Shaping a nanobody against a Lipomyces CoA binding domain

A valine on a helix is the landmark of this site on the CoA binding domain-containing protein from Lipomyces: a small, greasy side chain with a glutamate next door and an arginine on the adjoining loop. The binder is a 119-residue nanobody, numbered sequentially rather than by an antibody scheme. All structures and binding changes here are computational predictions, not observations.

Target: MITVTHQSTCSEIQRRFCRSATDYPGFSFHFSITCLQYSKISIMSIEPLRQFFSARAYAVVGASPDPTKYGNKVLKWYIDHKLPATGINPREVVIYGVQSLPSVSALLNESGAEHISVSVITPPRVSKMLLKEINELGDKVKGVWFQPGSFDDATLDAARDGLNVIAGGRCVLVEGENGLRAVANL

Starting nanobody: QVQLQESGGGLVQSGGSLRLSCAASRNISSLDIMGWYRQAPGNQRELVASISNGGYISYVDSVKGRFTISRDIAENTVYLQMNSLNPEDTAVYYCKGYYFTDGDMDSYWGKGTQVTVSS

Here is the predicted structure of the unmutated complex.
């Protein structure tokens, strides 16, 4: 079998495969160019995750001590993958043995990390208010990942230019491990 | 509750192709993410591919260029086209759906379908 992988092997399989790329949702295709367009979209999609997971600390805004809640499951995911994550909650609670903090800024200060990434599981209005703090932190934030249900157009419009925003119905529980692999963290 | 039913598994020779289907009991456009997972004997269940309601697609590296996830809203079905199969693709394949509401998450597994790739 001729193997088409990335560039050399990929071109042969991609030529045969891409003649039928009409199965790819969300793409506008001509037969001859669909495989290249698909590859570009895949590359663009992984770079935001690579930047997100390059951080030295992680904030989970909307974390909950209640294990039935989405915010609890997200924080558990970070803990299970040995990432230094802290729940952001206005109340002083302990979640999976980690003391919560009242803000992303407090976590930056207490962790001593130069860069942080933020997972958000709050209603869209709360997420929009959070962006005021995030915007002021500038390049200290490597990425903001709005989990499904935590954003609307007004929320996303409030993000400053150049902020690495992950949204569009993307979930850390689904894609997080691929993101960790993309960091090439050996 | 959402019920998911996989079909299309079977025995195939190395280099062959299979198409898996996952039929949903409710409108799949109401599920925020649909994914295919697989579990080989003695291994953990792993993500193979996912598709979001907005059309964002993700693949694990080992299947990129060989597998294609797609959906048909009208048929309430998610597909996994598997080409250039090799014995390392042998596993039980599971469909999984995710539904998110304000602060809550529900997820649903299918029953699984066996894929066996012979040398």
């Amino acid at each position: 079998m001729i193997t088409v992988t990335h560039q050399s092997t990929c071109s042969e399989i991609q030529r045969r495969f891409c003649r039928s790329a009409t199965d790819y949702p969300g793409f506008s295709f001509h037969f001859s160019i669909t495989c290249l367009q698909y590859s570009k979209i895949s590359i663009m999609s992984i770079e935001p995750l690579r930047q997100f997971f390059s951080a030295r600390a992680y904030a989970v805004v909307g974390a909950s001590p209640d294990p039935t809640k989405y915010g609890n499951k997200v924080l558990k995911w970070y803990i299970d993958h040995k990432l230094p994550a802290t729940g952001i909650n206005p109340r002083e609670v302990v979640i999976y043995g980690v003391q919560s903090l009242p803000s992303v800024s407090a976590l930056l200060n207490e962790s001593g990390a130069e860069h942080i990434s933020v997972s958000v599981i709050t209603p869209p209005r709360v997420s929009k208010m959070l962006l005021k703090e995030i915007n002021e932190l500038g390049d200290k934030v490597k990425g903001v990942w709005f989990q499904p249900g935590s954003f609307d157009d007004a929320t996303l419009d409030a993000a400053r230019d150049g902020l690495n925003v992950i949204a569009g119905g993307r979930c850390v529980l689904v894609e997080g491990e691929n993101g960790l692999r993309a960091v090439a963290n050996l | 509750q959402v019920q998911l039913q996989e079909s299309g598994g079977g025995l195939v020779q190395s280099g062959g192709s299979l198409r898996l289907s996952c039929a949903a009991s409710r409108n799949i456009s109401s599920l925020d993410i649909m994914g295919w997972y697989r579990q080989a004997p003695g291994n953990q269940r792993e993500l193979v591919a996912s598709i979001s309601n907005g059309g964002y697609i993700s693949y694990v590296d080992s299947v990129k260029g060989r597998f294609t996830i797609s959906r048909d809203i009208a048929e309430n079905t998610v597909y996994l086209q598997m080409n250039s199969l090799n014995p390392e693709d042998t596993a039980v394949y599971y469909c999984k759906g995710y539904y998110f509401t304000d602060g809550d998450m529900d997820s649903y597994w299918g029953k699984g379908t066996q894929v066996t790739v012979s040398s």

That valine is the target's V174, surrounded at the outset by the nanobody's I33, L47 and Y98. CDR2 faces target R170 and E175, while CDR3 reaches across to target K69, Y70 and P148. Each mutant is made from, and compared with, the best design so far, the incumbent. Substitutions are always in the nanobody.

We begin with I to F at position 33 in CDR1 and Y to Q at position 59 in CDR2. I33 rests against target V174, and the backbone of Y59 hydrogen bonds to target N178. The pair is predicted to be severely damaging and is dropped. The model cannot place this mutant reliably. A phenyl ring may crowd the valine, but the two substitutions cannot be separated.

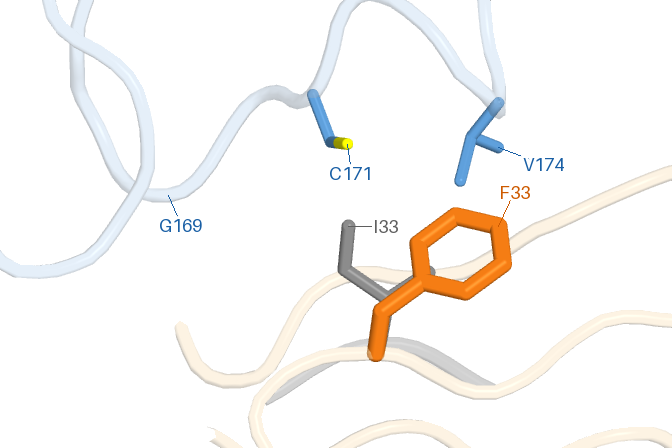
I to F at position 33, laid onto the incumbent's pose near target G169, C171 and V174, with the old side chain gray, the new one orange and target residues blue. Here and below, any dashes link polar atoms that lie close in one sampled model; the description keeps to bonds found in a majority of the models.

In CDR3, Y to F at position 98 comes with D to N at position 104. Y98 lies against target V174, and D104 forms a salt bridge with target K69. This combination is predicted to be advantageous and becomes the incumbent. The nanobody repositions, with F98 still on the valine and N104 hydrogen bonding to the lysine. Shedding a hydroxyl beside a nonpolar residue could help, though either substitution might be responsible.

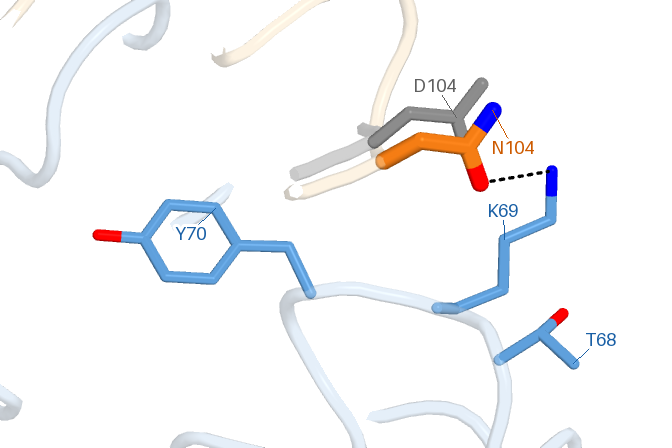
D to N at position 104, beside target T68, K69 and Y70.

Next is I to L at position 57, a CDR2 residue with no consistent target contact. The swap is predicted to be tolerated, without gain, so the incumbent stays. Although the binding orientation moves, leucine finds no lasting partner either, which probably explains the indifference.

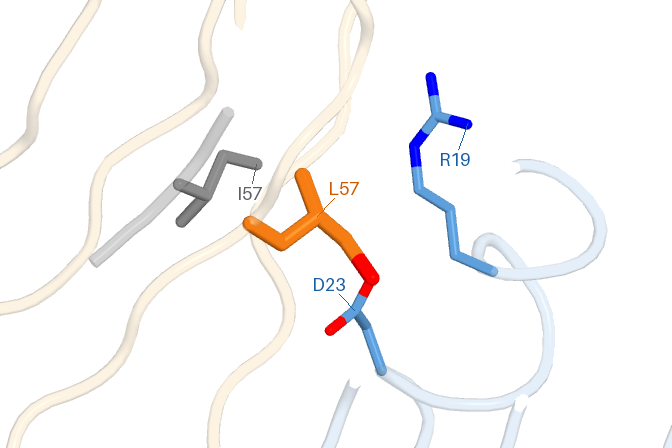
I to L at position 57, with target R19 and D23.

Y to F at position 56 alters a ring that leans on target R170 and hydrogen bonds to it. The prediction is neutral, and Y56 is kept. Phenylalanine loses the hydrogen bond but stays against the arginine, suggesting that the ring matters more than its hydroxyl.

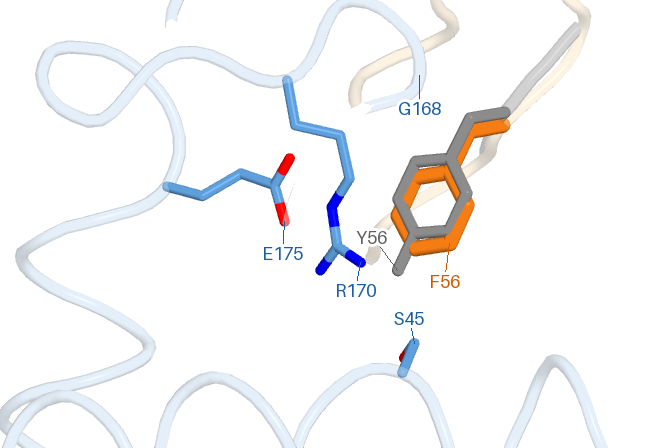
Y to F at position 56, among target S45, G168, R170 and E175.

F to W at position 98 enlarges one of the side chains touching target V174. It is predicted to be damaging and is set aside. Tryptophan still meets the valine, so no missing contact explains the result; the indole may simply be too bulky here.

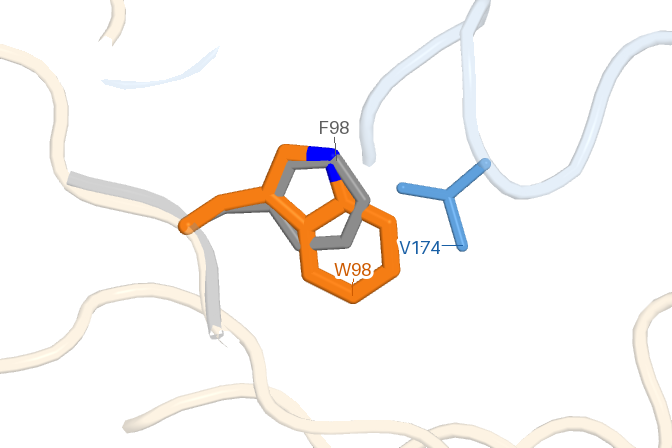
F to W at position 98, next to target V174.

I to L at position 57 returns, alongside G to M at position 103 in CDR3. I57 has no regular partner, while G103 makes a backbone-to-backbone hydrogen bond with target Y70. Together they are predicted to be tolerated, no more, and neither is retained. L57 grazes target M44, and M103 keeps the backbone bond while reaching target I121, T122 and P123. However, the nanobody shifts: S52 loses its hydrogen bond to target G168, N104 its bond to target K69, and M105 its contact with target L173. Gains and losses may cancel.

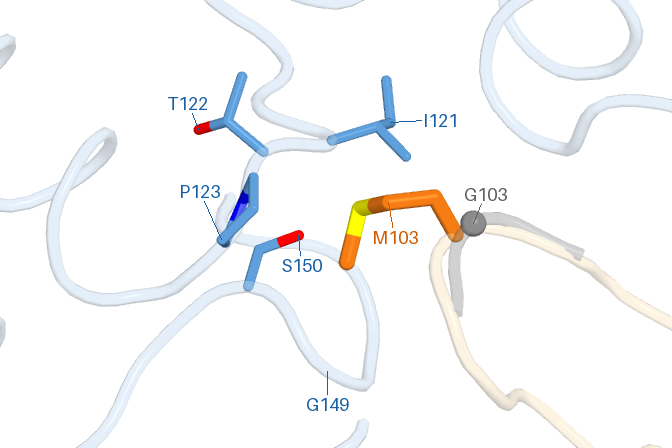
G to M at position 103, by target I121, T122, P123, G149 and S150.

Now S to R at position 58 is paired with M to D at position 105. S58 sits against target E175. M105 touches target Y70 and L173, and its backbone hydrogen bonds to target K73. The predicted effect is heavily damaging, and the mutant is discarded. No dependable complex emerges. Arginine may be too long for its space, or aspartate may be costly against a largely nonpolar surface, or both.

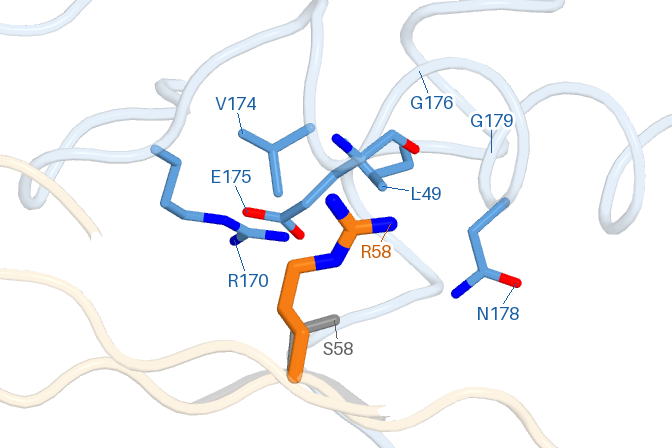
S to R at position 58, laid onto the incumbent's pose near target R170, V174, E175 and N178.

S to T at position 52 adds a methyl group to a CDR2 residue that hydrogen bonds to the backbone of target G168 and touches G169. This is predicted to be advantageous, giving a new incumbent. The nanobody resettles, and T52 only brushes target G168, G169 and R170. Those contacts do not explain the gain; perhaps the branched side chain steadies CDR2.

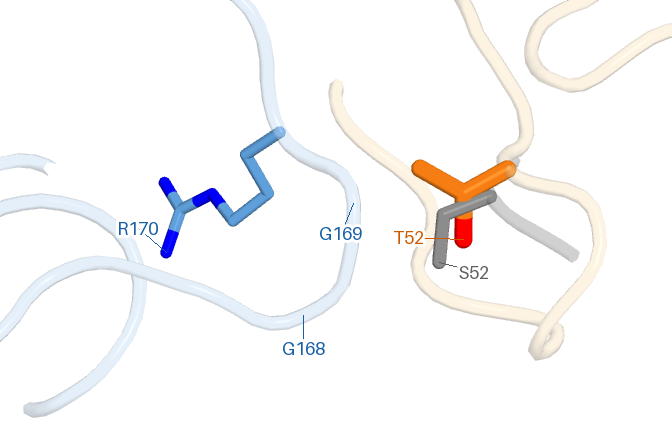
S to T at position 52, along target G168, G169 and R170.

The next mutant combines S to R at position 58 with G to S at position 103, replacing the serine against target E175 and the glycine bonded to the backbone of target Y70. It is predicted to be strongly damaging and goes no further. Its placement on the target is uncertain. Suspicion falls on the arginine, now seen in two poor mutants, especially as position 103 has accepted methionine. Opposite charge alone seems insufficient to suit the glutamate.

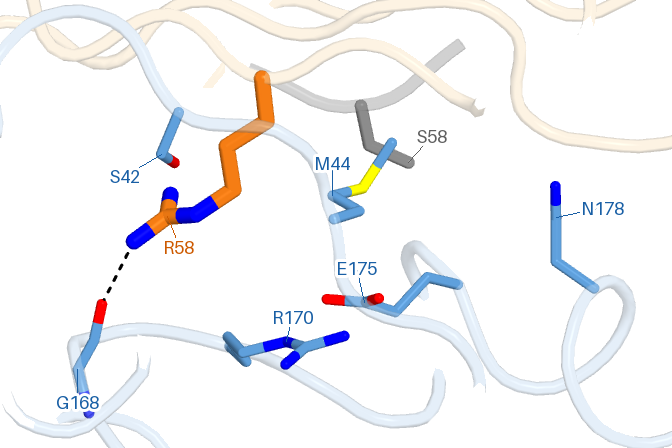
S to R at position 58, with target S42, M44, R170, E175 and N178.

S to D at position 58 is then tried with F to W at position 100. S58 adjoins target E175, and F100 in CDR3 nestles against target Y70, P148 and C171. This pair is predicted to be very damaging, leaving the incumbent in place. In an altered orientation, D58 hydrogen bonds to target N178 but brings its negative charge close to E175, while W100 keeps Y70 and P148 and loses C171. Charge repulsion is a plausible cause, though the larger ring may contribute.

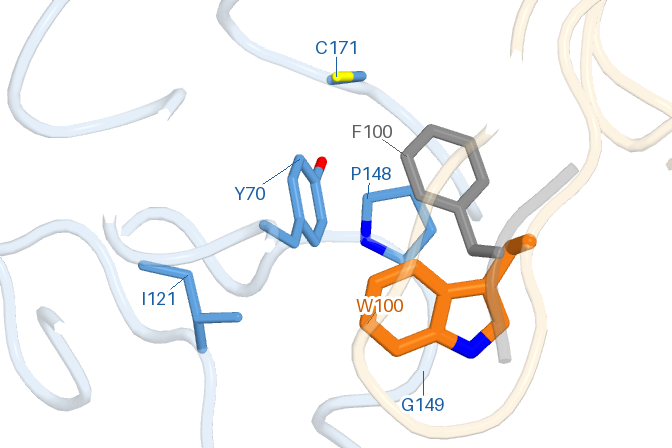
F to W at position 100, among target Y70, I121, P148, G149 and C171.

Y to D at position 59 accompanies F to I at position 100, changing the residue whose backbone bonds to target N178 and the ring against target Y70, P148 and C171. Here the prediction is that both together are tolerated, with no benefit to carry forward. D59 preserves the backbone bond, and I100 holds Y70 and P148. As the complex adjusts, I33 takes over target C171, T52 closes on target R170, and M105 settles against target K73. These neighbours may compensate for the smaller side chain.

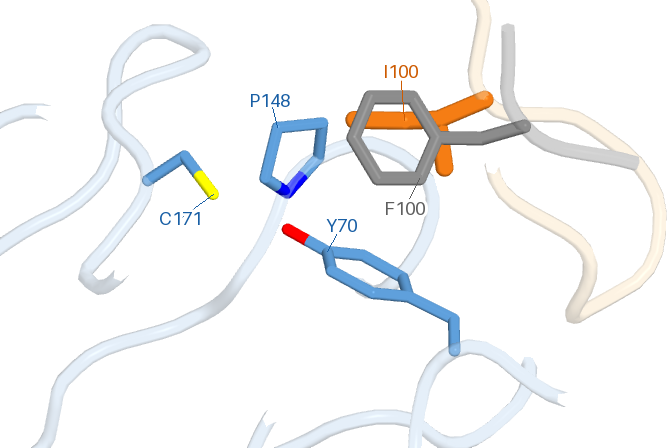
F to I at position 100, beside target Y70, P148 and C171.

Y to N at position 59 tests the residue bonded to target N178 on its own. Predicted binding is essentially unchanged, and tyrosine stays. N59 makes only a glancing contact with N178, so neither the ring nor that bond appears essential.

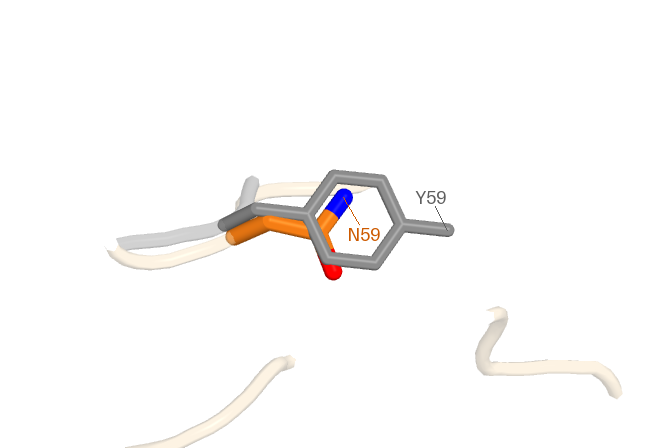
Y to N at position 59, with no target residue close enough to be drawn.

F to L at position 98 replaces the ring against target V174 with an aliphatic group. Leucine is predicted to be tolerated but does not displace the incumbent. It only skims the valine; the nanobody moves, S58 gains a hydrogen bond to target N178, and M105 loses its backbone bond to target K73. The position apparently accepts a smaller hydrophobe more readily than a larger one.

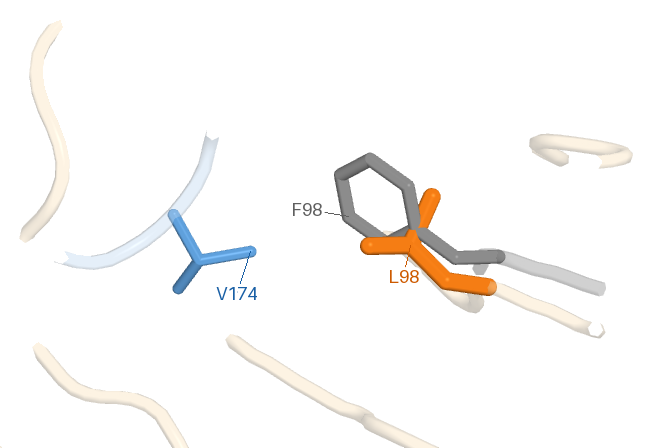
F to L at position 98, next to target V174.

I to V at position 33 is joined by Y to K at position 59, at the residues meeting target V174 and N178 respectively. The mutant is predicted to be damaging and is not kept. Both contacts survive, and T52 gains contact with target R170, so the interface offers no clear explanation. Valine may fill the space less well, or the added charge may be unwelcome.

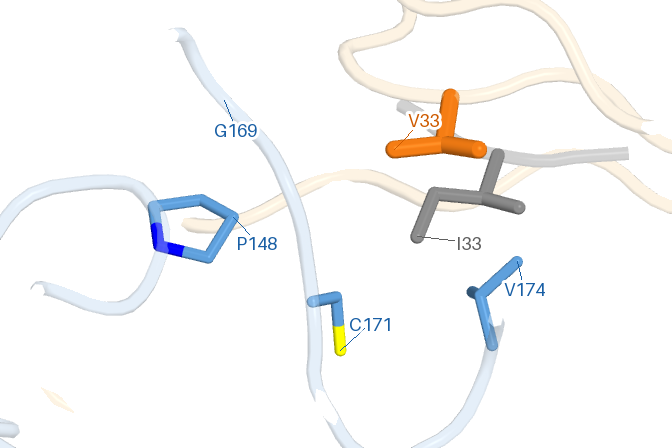
I to V at position 33, near target P148, G169, C171 and V174.

Y to F at position 56 is revisited, now with T52 present; the tyrosine still touches and hydrogen bonds to target R170. Once again it is predicted to be tolerated, and the incumbent stands. The ring contact persists without the bond, reinforcing the idea that the hydroxyl is dispensable.

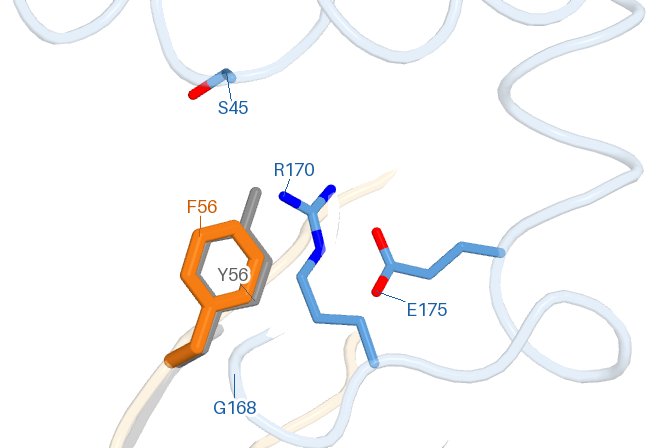
Y to F at position 56, with target S45, G168, R170 and E175.

D to N at position 102 removes a CDR3 charge that only just reaches target K69. The change is predicted to be neutral and is not adopted. Asparagine is equally peripheral, so the aspartate probably draws little from the lysine.

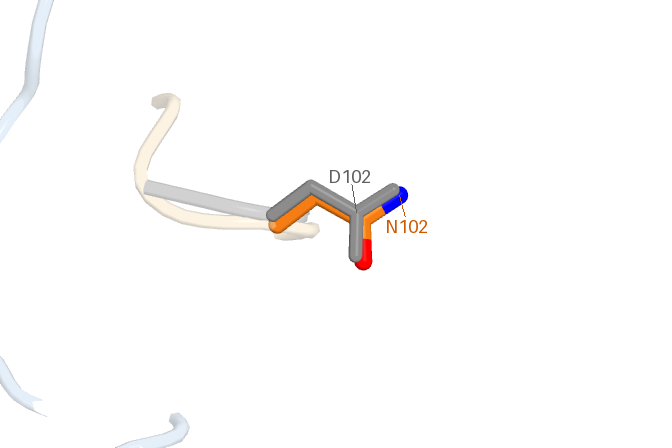
D to N at position 102, with no target residue near enough to show.

S to I at position 30 in CDR1 comes with N to D at position 104. S30 has no settled target contact, and N104 hydrogen bonds to target K69. The two are predicted to be tolerated, without improving on the incumbent. I30 stays clear of the target, and D104 restores the salt bridge. Charge seems optional here, which hints, without proving it, that the earlier gain came from F98.

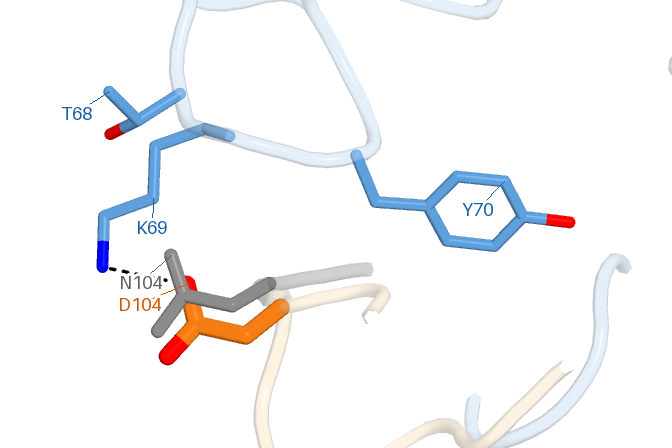
N to D at position 104, beside target T68, K69 and Y70.

D to N at position 32 in CDR1 is combined with G to M at position 103. D32 makes no persistent target contact, and G103 shares its backbone hydrogen bond with target Y70. The result is predicted to be advantageous, and both substitutions enter the incumbent. The nanobody shifts, N32 remains unengaged, and M103 keeps the backbone bond while lying across target I121, T122, P123 and G149. Burying that surface is an attractive explanation, but methionine gave no net gain earlier, so N32 or the T52 background may matter too.

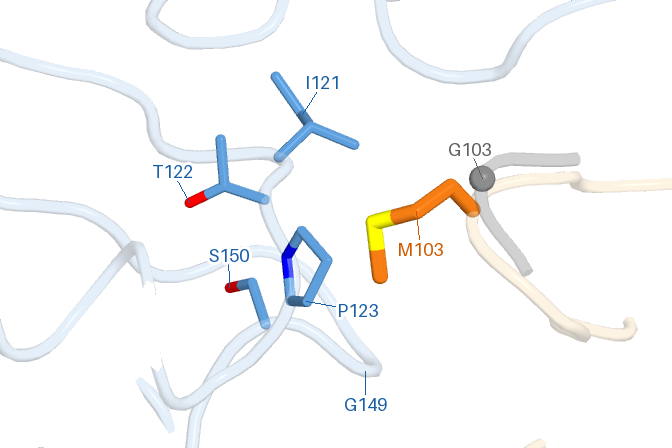
G to M at position 103, against target I121, T122, P123, G149 and S150.

This incumbent is the best design overall. It carries N32, T52, F98, M103 and N104, has a confidently modelled interface, and is predicted to bind far better than the starting nanobody.

Final nanobody: QVQLQESGGGLVQSGGSLRLSCAASRNISSLNIMGWYRQAPGNQRELVASITNGGYISYVDSVKGRFTISRDIAENTVYLQMNSLNPEDTAVYYCKGFYFTDMNMDSYWGKGTQVTVSS

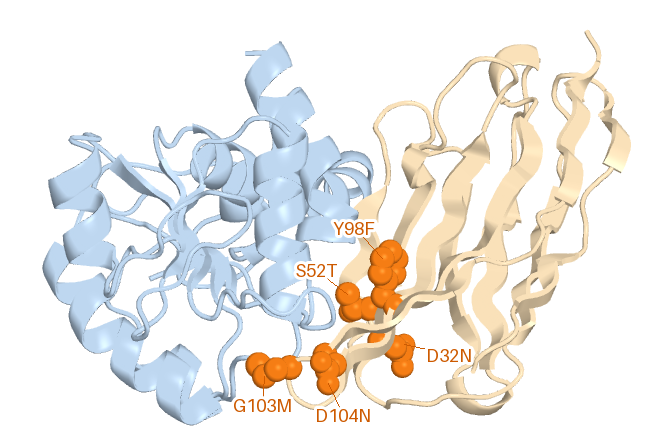
The whole final complex, with the target pale blue, the nanobody pale orange and side chains that differ from the start as orange spheres.

For this target, the predictions favor a largely nonpolar interface of moderately sized side chains. Nanobody I33, L47 and F98 enclose target V174; position 98 takes phenylalanine or leucine but suffers with tryptophan, and both mutants altering I33 fare worse. Nanobody F100 covers target Y70, P148 and C171, with isoleucine a possible alternative, and L31 also meets P148. Nanobody M103 reaches the target loop from I121 to P123, while the backbones of M103 and M105 hydrogen bond to target Y70 and K73.

In CDR2, the predictions favor threonine over serine at position 52, an aromatic ring at 56 against target R170, and small, neutral serine at 58 against target E175. Nanobody positions 57, 102 and 104 look permissive within the conservative changes tried. The things to avoid are extra bulk around target V174 and charge at nanobody positions 58 and 105, although the evidence against those charges comes only from paired substitutions.